# Single and paired replacements in a minibinder against a putative pre-16S rRNA nuclease

The target was a putative pre-16S rRNA nuclease from Gammaproteobacteria.

Target sequence: MTSTIRAMAFDFGTKRIGIAFGQSLTQTSEPIPEITARDGIPDWQEIEKLLNEWQPDVLVTGLPLNMDGTSNAMCQRARKFARRLHGRFGLPSHVWDERLSSEAAKEEQPAHNYKQSAVDSLAACYILTSWFYNDMPNDPA

Starting binder sequence: MTAKELAAEVFNAFMVGPDEPAEMRSLVRLMRDLARETGDPEIIEKYNIMREDFIDEYGDKDGEFKEIQ

The two are predicted to dock like this:
Amino acid sequence: MTSTIRAMAFDFGTKRIGIAFGQSLTQTSEPIPEITARDGIPDWQEIEKLLNEWQPDVLVTGLPLNMDGTSNAMCQRARKFARRLHGRFGLPSHVWDERLSSEAAKEEQPAHNYKQSAVDSLAACYILTSWFYNDMPNDPA
Amino acid sequence: MTAKELAAEVFNAFMVGPDEPAEMRSLVRLMRDLARETGDPEIIEKYNIMREDFIDEYGDKDGEFKEIQ
Repeated sequence: MTSTIRAMAFDFGTKRIGIAFGQSLTQTSEPIPEITARDGIPDWQEIEKLLNEWQPDVLVTGLPLNMDGTSNAMCQRARKFARRLHGRFGLPSHVWDERLSSEAAKEEQPAHNYKQSAVDSLAACYILTSWFYNDMPNDPA
Repeated sequence: MTAKELAAEVFNAFMVGPDEPAEMRSLVRLMRDLARETGDPEIIEKYNIMREDFIDEYGDKDGEFKEIQ
């Protein structure tokens, strides 16, 4: 019997947070409509509803590192968001370098194949697919 | 340092700092004082954001933090 990991990924932003859900067995992801944020603070009840609906085992938040791999202010915001997810919902919550997005994932899920409401969450799909392709590391928030 | 610059630093500390309730509470109090002293709409909005988030995370049993219009 093959164990599967159900994961939800977040593309953190100060106005909007993109969301994706996927499973390790297929290494696929699908976009979930983004949620709004007030200067980086989401409606935490909306996130709770999504977690109850999709039942992920693990949460992953993208890190928007600079091209040279250094951190920036938005990375620190994203790390706190990932810590808040763990603190509120008790699920393992990791971060993942957004620079490592897979070109194969973008080729399989190109933006023109999606409605506009889903396009805004495709970055979260690329984060999640890249994380799957790299063996689901447990990078701390 | 201007009030707007101080408010930006307080807001950043709240948004990236460790989740320590006493420290977070102190930042909300400081932003509240800045909002009250200045009347600046941007500072008021940041205070209300911080207030809502703090209450949702840690509670506000005594009603210490009122929304500012």

Nothing was measured experimentally, and all structures and effects on binding are computational predictions.

(1) Carrying D53W, the binder was predicted to hold the target more weakly than did the parent (the best design so far, here the starting one). Asp53, on binder helix 3, had lain against target Ile41, hydrogen-bonded to Trp44 and formed a salt bridge with Arg84. The candidate could not be placed reliably on the target, but a bulky, neutral indole would be a poor substitute for a small carboxylate beside an arginine. The parent was retained.

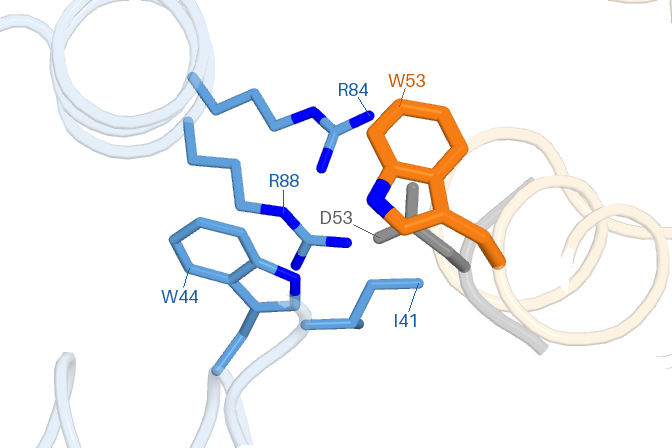
D53W, with the old side chain in gray, the new one in orange, and target Ile41, Trp44, Arg84 and Arg88 in blue. Dashes in these pictures mark polar contacts in a single prediction; the text goes by what most predictions agree on, which may be fewer bonds.

(2) E57H appeared to make little difference to predicted binding. Glu57, on binder helix 3, had formed salt bridges with target Arg84 and Arg88. Histidine instead rested against both arginines and Trp44 and hydrogen-bonded to Arg84. Elsewhere, binder Met15 reached target Gly40, and binder Asp19 paired with target Arg84. The new contacts may have roughly offset the lost charge pairing, and the parent stayed unchanged.

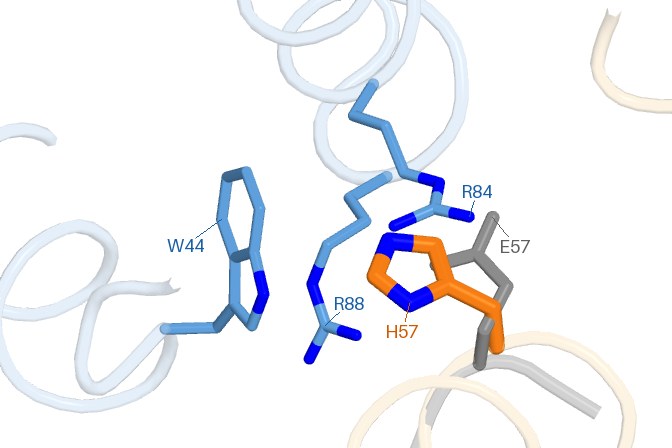
E57H with target Trp44, Arg84 and Arg88.

(3) E57W was flagged by the prediction as probably far tighter than the parent. Tryptophan gave up the salt bridges of binder Glu57 and lay against target Trp44, Arg84, Gly87 and Arg88, while binder Asp19 gained a salt bridge to target Arg84. Histidine had made similar contacts without benefit, so the advantage plausibly came from the larger ring covering more of the aromatic and arginine surfaces. This candidate became the parent.

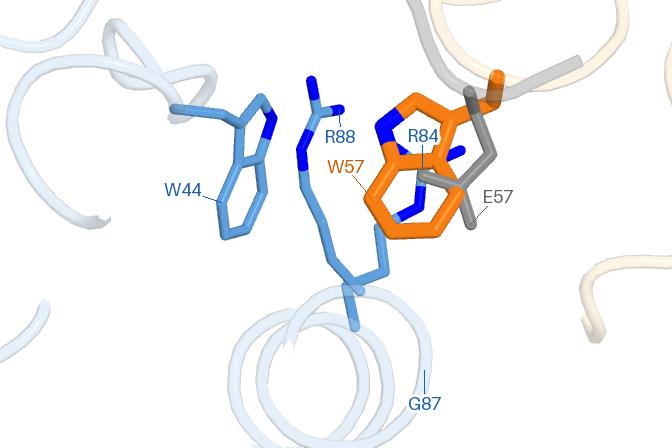
E57W with target Trp44, Arg84, Gly87 and Arg88.

(4) With M15R and E45W together, the modelled interaction was far weaker than the parent's. Met15, on binder helix 1, had nestled against target Ile41 and Arg77, whereas Glu45, on helix 3, only grazed target Arg38. No dependable arrangement of the complex emerged. A positive charge beside target Arg77 may have been unfavorable, but the replacements were not tested separately. Neither was kept.

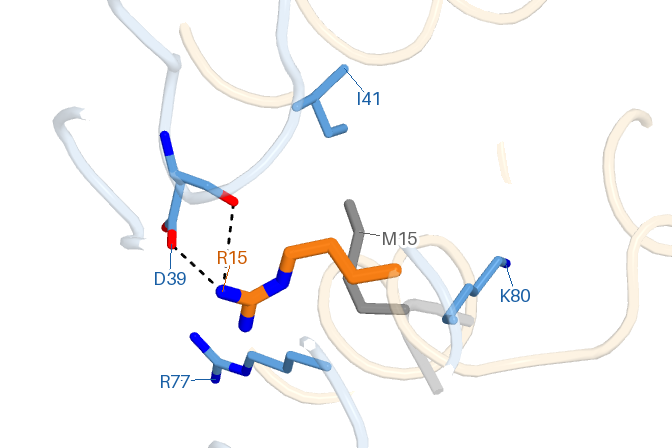
M15R with target Asp39, Ile41, Arg77 and Lys80.

(5) I49W amounted to a large loss in predicted binding and was discarded. Ile49, on binder helix 3, had leaned against target Arg38. The candidate's position on the target was too uncertain to assign new contacts, although the indole may simply have been too large for this site.

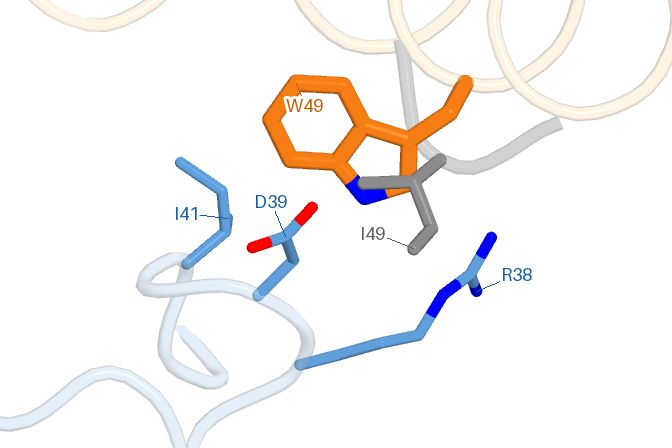
I49W with target Arg38, Asp39 and Ile41.

(6) V16I was computed to be probably indistinguishable from the parent. Like valine, isoleucine at this position on binder helix 1 touched target Gln76 and Arg77 and made a backbone hydrogen bond to Arg83. The extra carbon found no new partner, and Val16 was retained.

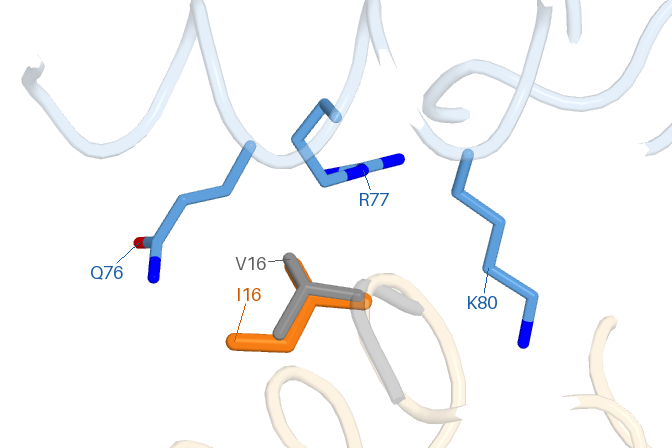
V16I with target Gln76, Arg77 and Lys80.

(7) Bearing D53L, the binder was expected to engage the target far more weakly than the parent did. Binder Asp53 had formed a salt bridge with target Arg84, and the leucine candidate had no well-defined binding mode. Because leucine is much nearer aspartate in size than tryptophan is, the loss of the carboxylate explained both results more readily than bulk alone. Asp53 was kept.

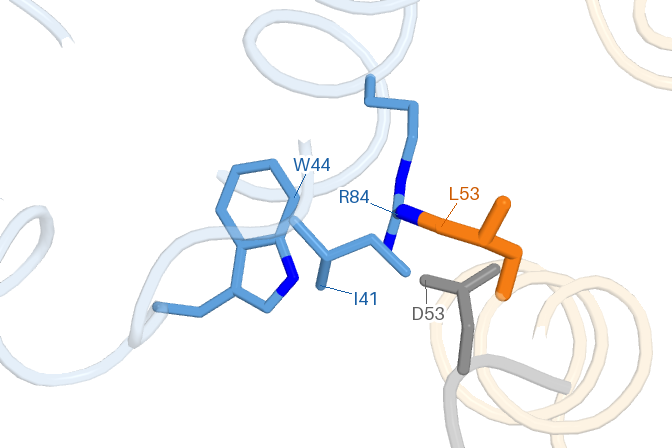
D53L with target Ile41, Trp44 and Arg84.

(8) V16Q was, on the computed evidence, a loss for binding. Glutamine preserved the contacts with target Gln76 and Arg77 and reached Ala73, but the backbone hydrogen bond to target Arg83 disappeared. Together with the tolerance of isoleucine, this suggested a preference for a branched, nonpolar side chain. The replacement was dropped.

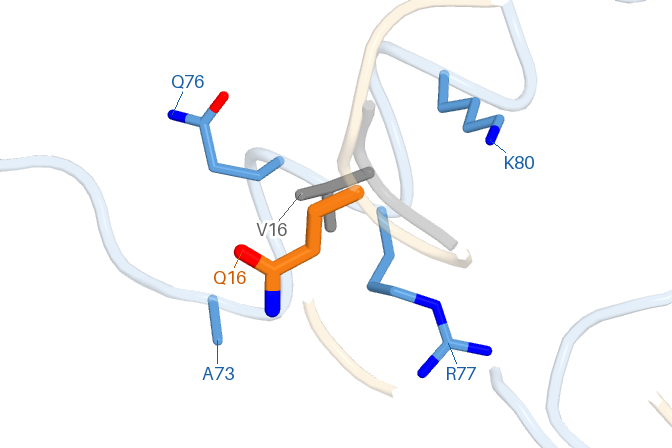
V16Q with target Ala73, Gln76, Arg77 and Lys80.

(9) The pair I49L and D56N was predicted to be probably tighter than the parent. On binder helix 3, Leu49 kept the contact with target Arg38 and added Ile41, while Asn56 lost the aspartate's salt bridge to target Arg88 and only brushed that residue and Trp44. Binder Met15 also met target Gly40. Better nonpolar packing was a plausible cause, though neither replacement could be credited alone. Both were carried forward.

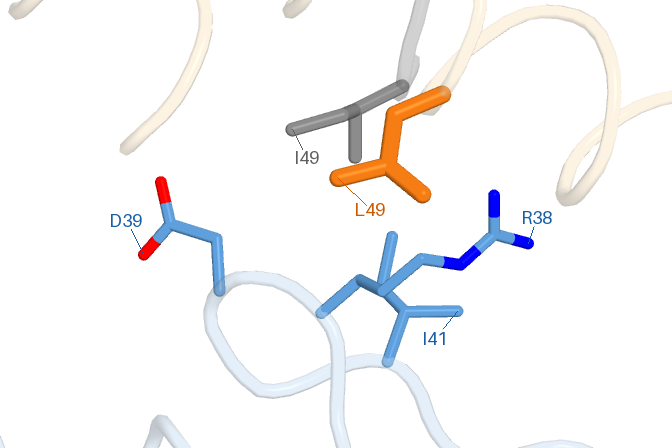
I49L with target Arg38, Asp39 and Ile41.

(10) Carrying W57D, the binder formed a far weaker predicted interaction than the parent. Aspartate made salt bridges with target Arg84 and Arg88 in place of the indole's packing against them and Trp44. Binder Asp19 switched from target Arg84 to Arg83, and hydrogen bonds appeared from the binder's Gly17 backbone to target Arg83 and from binder Asp53 to target Trp44. These polar contacts apparently could not replace a broad aromatic surface, and Trp57 stayed.

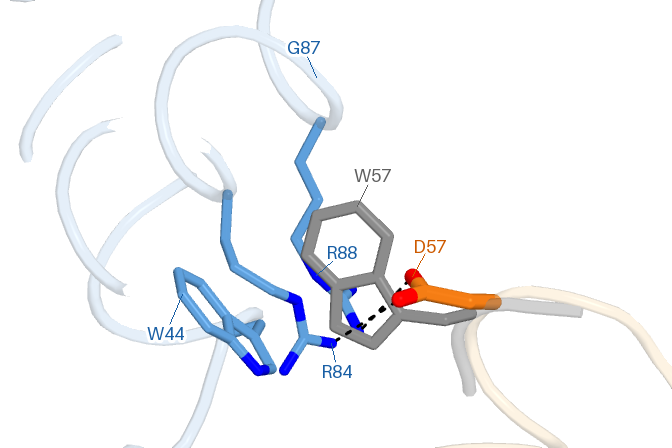
W57D with target Trp44, Arg84, Gly87 and Arg88.

(11) G17A represented a gain in modelled binding. This residue, in the loop after binder helix 1, kept its backbone hydrogen bond to target Lys80. The additions lay elsewhere: binder Asn12 hydrogen-bonded to target Arg77, and binder Asp19 settled against target Arg84. Alanine allows less backbone freedom than glycine and may have steadied the loop. The candidate became the parent.

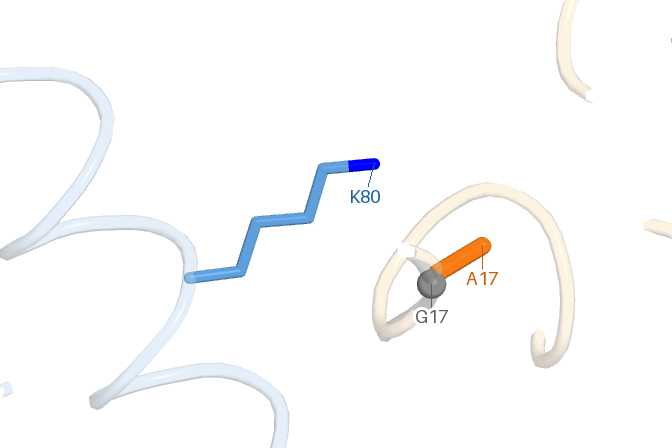
G17A with target Lys80.

(12) A17S registered as probably equivalent to the parent in predicted affinity. The backbone hydrogen bond to target Lys80 persisted, and the hydroxyl added no contact. This was consistent with either small side chain serving mainly to restrain the binder's loop. Ala17 was retained.

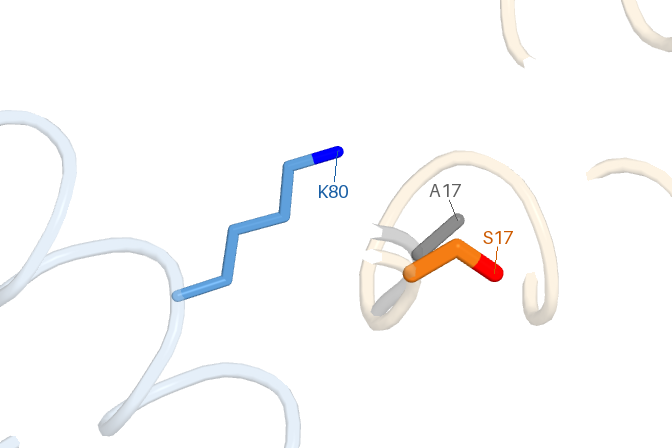
A17S with target Lys80.

(13) With M15V and W57D, the computed interaction was far weaker than the parent's, and neither was adopted. Binder Met15 had contacted target Gly40, Ile41 and Arg77, and binder Trp57 had covered target Trp44, Arg84 and Arg88. The candidate's placement was unreliable. Since W57D alone had caused a large predicted loss, the effect of the shorter valine could not be judged.

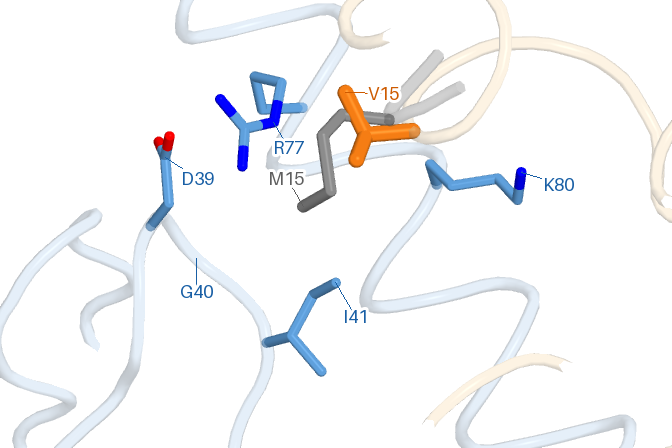
M15V with target Asp39, Gly40, Ile41, Arg77 and Lys80.

(14) D53L combined with N56E came out as a large loss for predicted binding. In the parent, binder Asp53 had touched target Ile41 and paired with Arg84, and binder Asn56 had made a backbone hydrogen bond to target Arg88. No trustworthy complex was obtained. Removing Asp53 probably sufficed, as in candidate 7, and a new carboxylate a helical turn away did not rescue it. The parent stood.

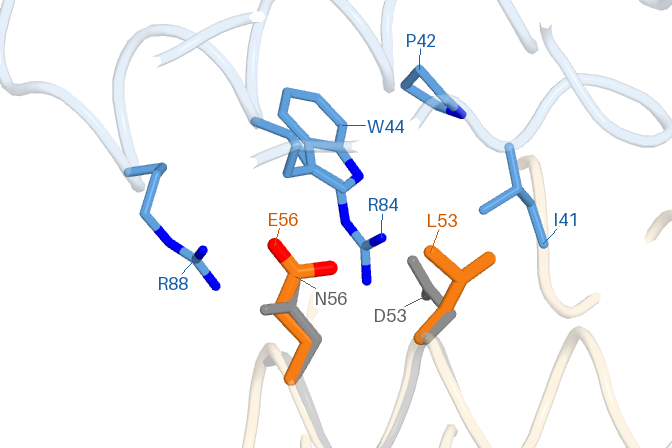
D53L and N56E, overlaid on the parent's pose, with target Ile41, Pro42, Trp44, Arg84 and Arg88.

(15) L49E was flagged in the calculation as probably far looser than the parent. Binder Leu49 had fitted against target Arg38 and Ile41, whereas glutamate only skimmed Ile41 and formed no salt bridge with Arg38. The backbone hydrogen bond between binder Asn56 and target Arg88 was also lost. The site seemed to need nonpolar contact despite the neighboring positive charge, and Leu49 remained.

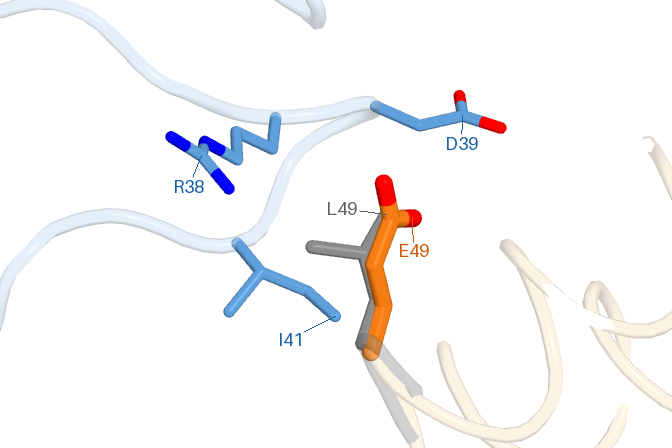
L49E with target Arg38, Asp39 and Ile41.

(16) Bearing M15W and L49R, the binder was predicted to associate far more weakly than the parent. Binder Met15 and Leu49 had both rested on target Ile41, with the former also against target Gly40 and Arg77 and the latter against Arg38. The new contacts could not be established. Crowding at position 15 or repulsion from target Arg38 might have contributed, and both replacements were set aside.

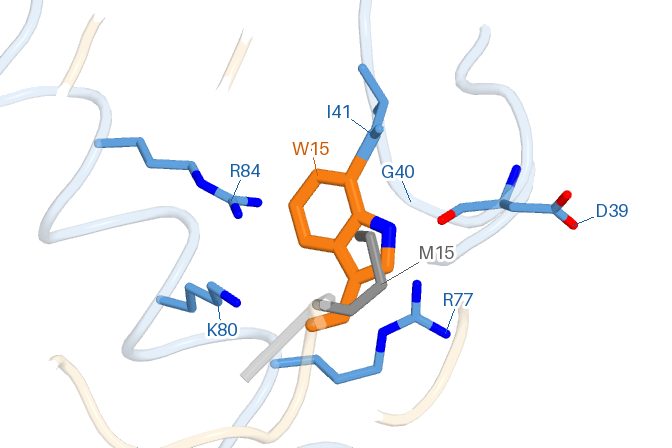
M15W with target Asp39, Gly40, Ile41, Arg77, Lys80 and Arg84.

(17) M15D proved a large setback for computed binding and was not kept. The candidate lacked a credible position on the target, but the single replacement pointed to the importance of binder Met15. A short, charged aspartate presumably could not reproduce methionine's flexible, nonpolar contact with target Gly40, Ile41 and Arg77.

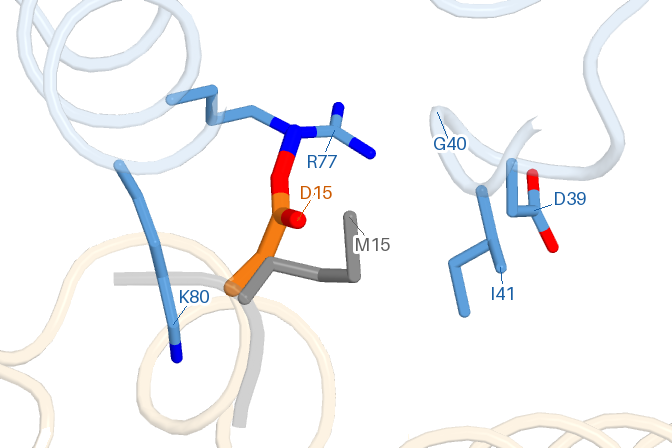
M15D with target Asp39, Gly40, Ile41, Arg77 and Lys80.

(18) L49Q was modelled as probably much looser than the parent. Leucine's packing against target Arg38 and Ile41 gave way to glancing contact with these residues and Asp39, and binder Asn12 lost its hydrogen bond to target Arg77. As neutral glutamine fared poorly, like glutamate, the likelier problem was the loss of a well-fitting hydrophobic group rather than charge alone. Leu49 was retained.

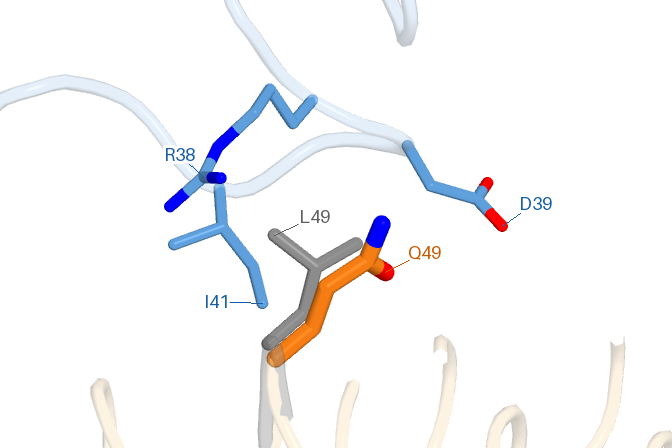
L49Q with target Arg38, Asp39 and Ile41.

(19) Carrying V16A and D19N, the binder had a far weaker predicted interaction than the parent. Binder Val16 had lain against target Gln76 and Arg77, and Asp19, in the binder's loop, had formed salt bridges with target Lys80 and Arg84. The candidate's binding geometry was unresolved. Reduced nonpolar surface, loss of the negative charge or both could have been responsible, and neither replacement was carried forward.

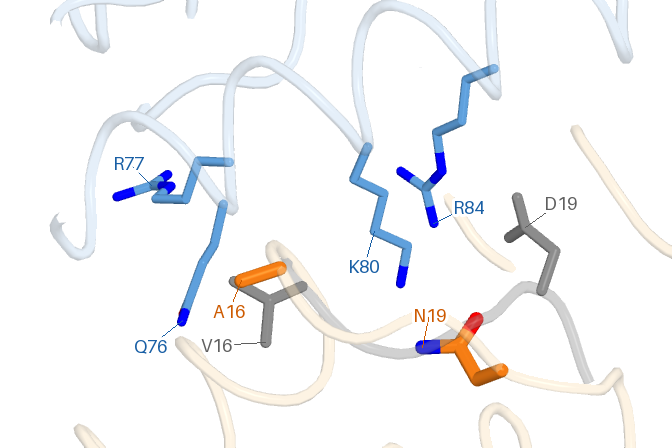
V16A and D19N with target Gln76, Arg77, Lys80 and Arg84.

The best design overall was candidate 11, which carried G17A, I49L, D56N and E57W. It was predicted to bind far better than the starting design, and its interface was modelled with confidence.

Final binder sequence: MTAKELAAEVFNAFMVAPDEPAEMRSLVRLMRDLARETGDPEIIEKYNLMREDFINWYGDKDGEFKEIQ

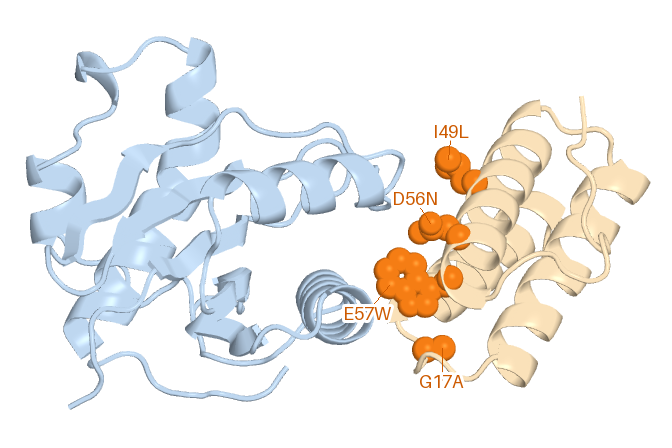
The final complex, with the target in pale blue, the binder in pale orange and the side chains that differ from the start as orange spheres.

Although the target site was rich in arginine, the predictions favored well-fitted packing with acidic groups at selected positions. On binder helix 3, they favored a large aromatic residue at position 57, against target Trp44, Arg84 and Arg88; aspartate at 53, paired with target Arg84; and a medium-sized aliphatic residue at 49, against target Arg38 and Ile41. The benefit of binder Leu49 was not separated from that of Asn56.

On binder helix 1 and the following loop, the predictions favored methionine at 15, valine or isoleucine at 16, and alanine or serine over glycine at 17. Keeping binder Asp19 beside target Lys80 and Arg84 also seemed prudent, although it was never replaced alone. They disfavored polar or very bulky residues at 49, aspartate at 15, glutamine at 16, hydrophobic residues at 53, and an acid in place of Trp57, even where that acid formed salt bridges.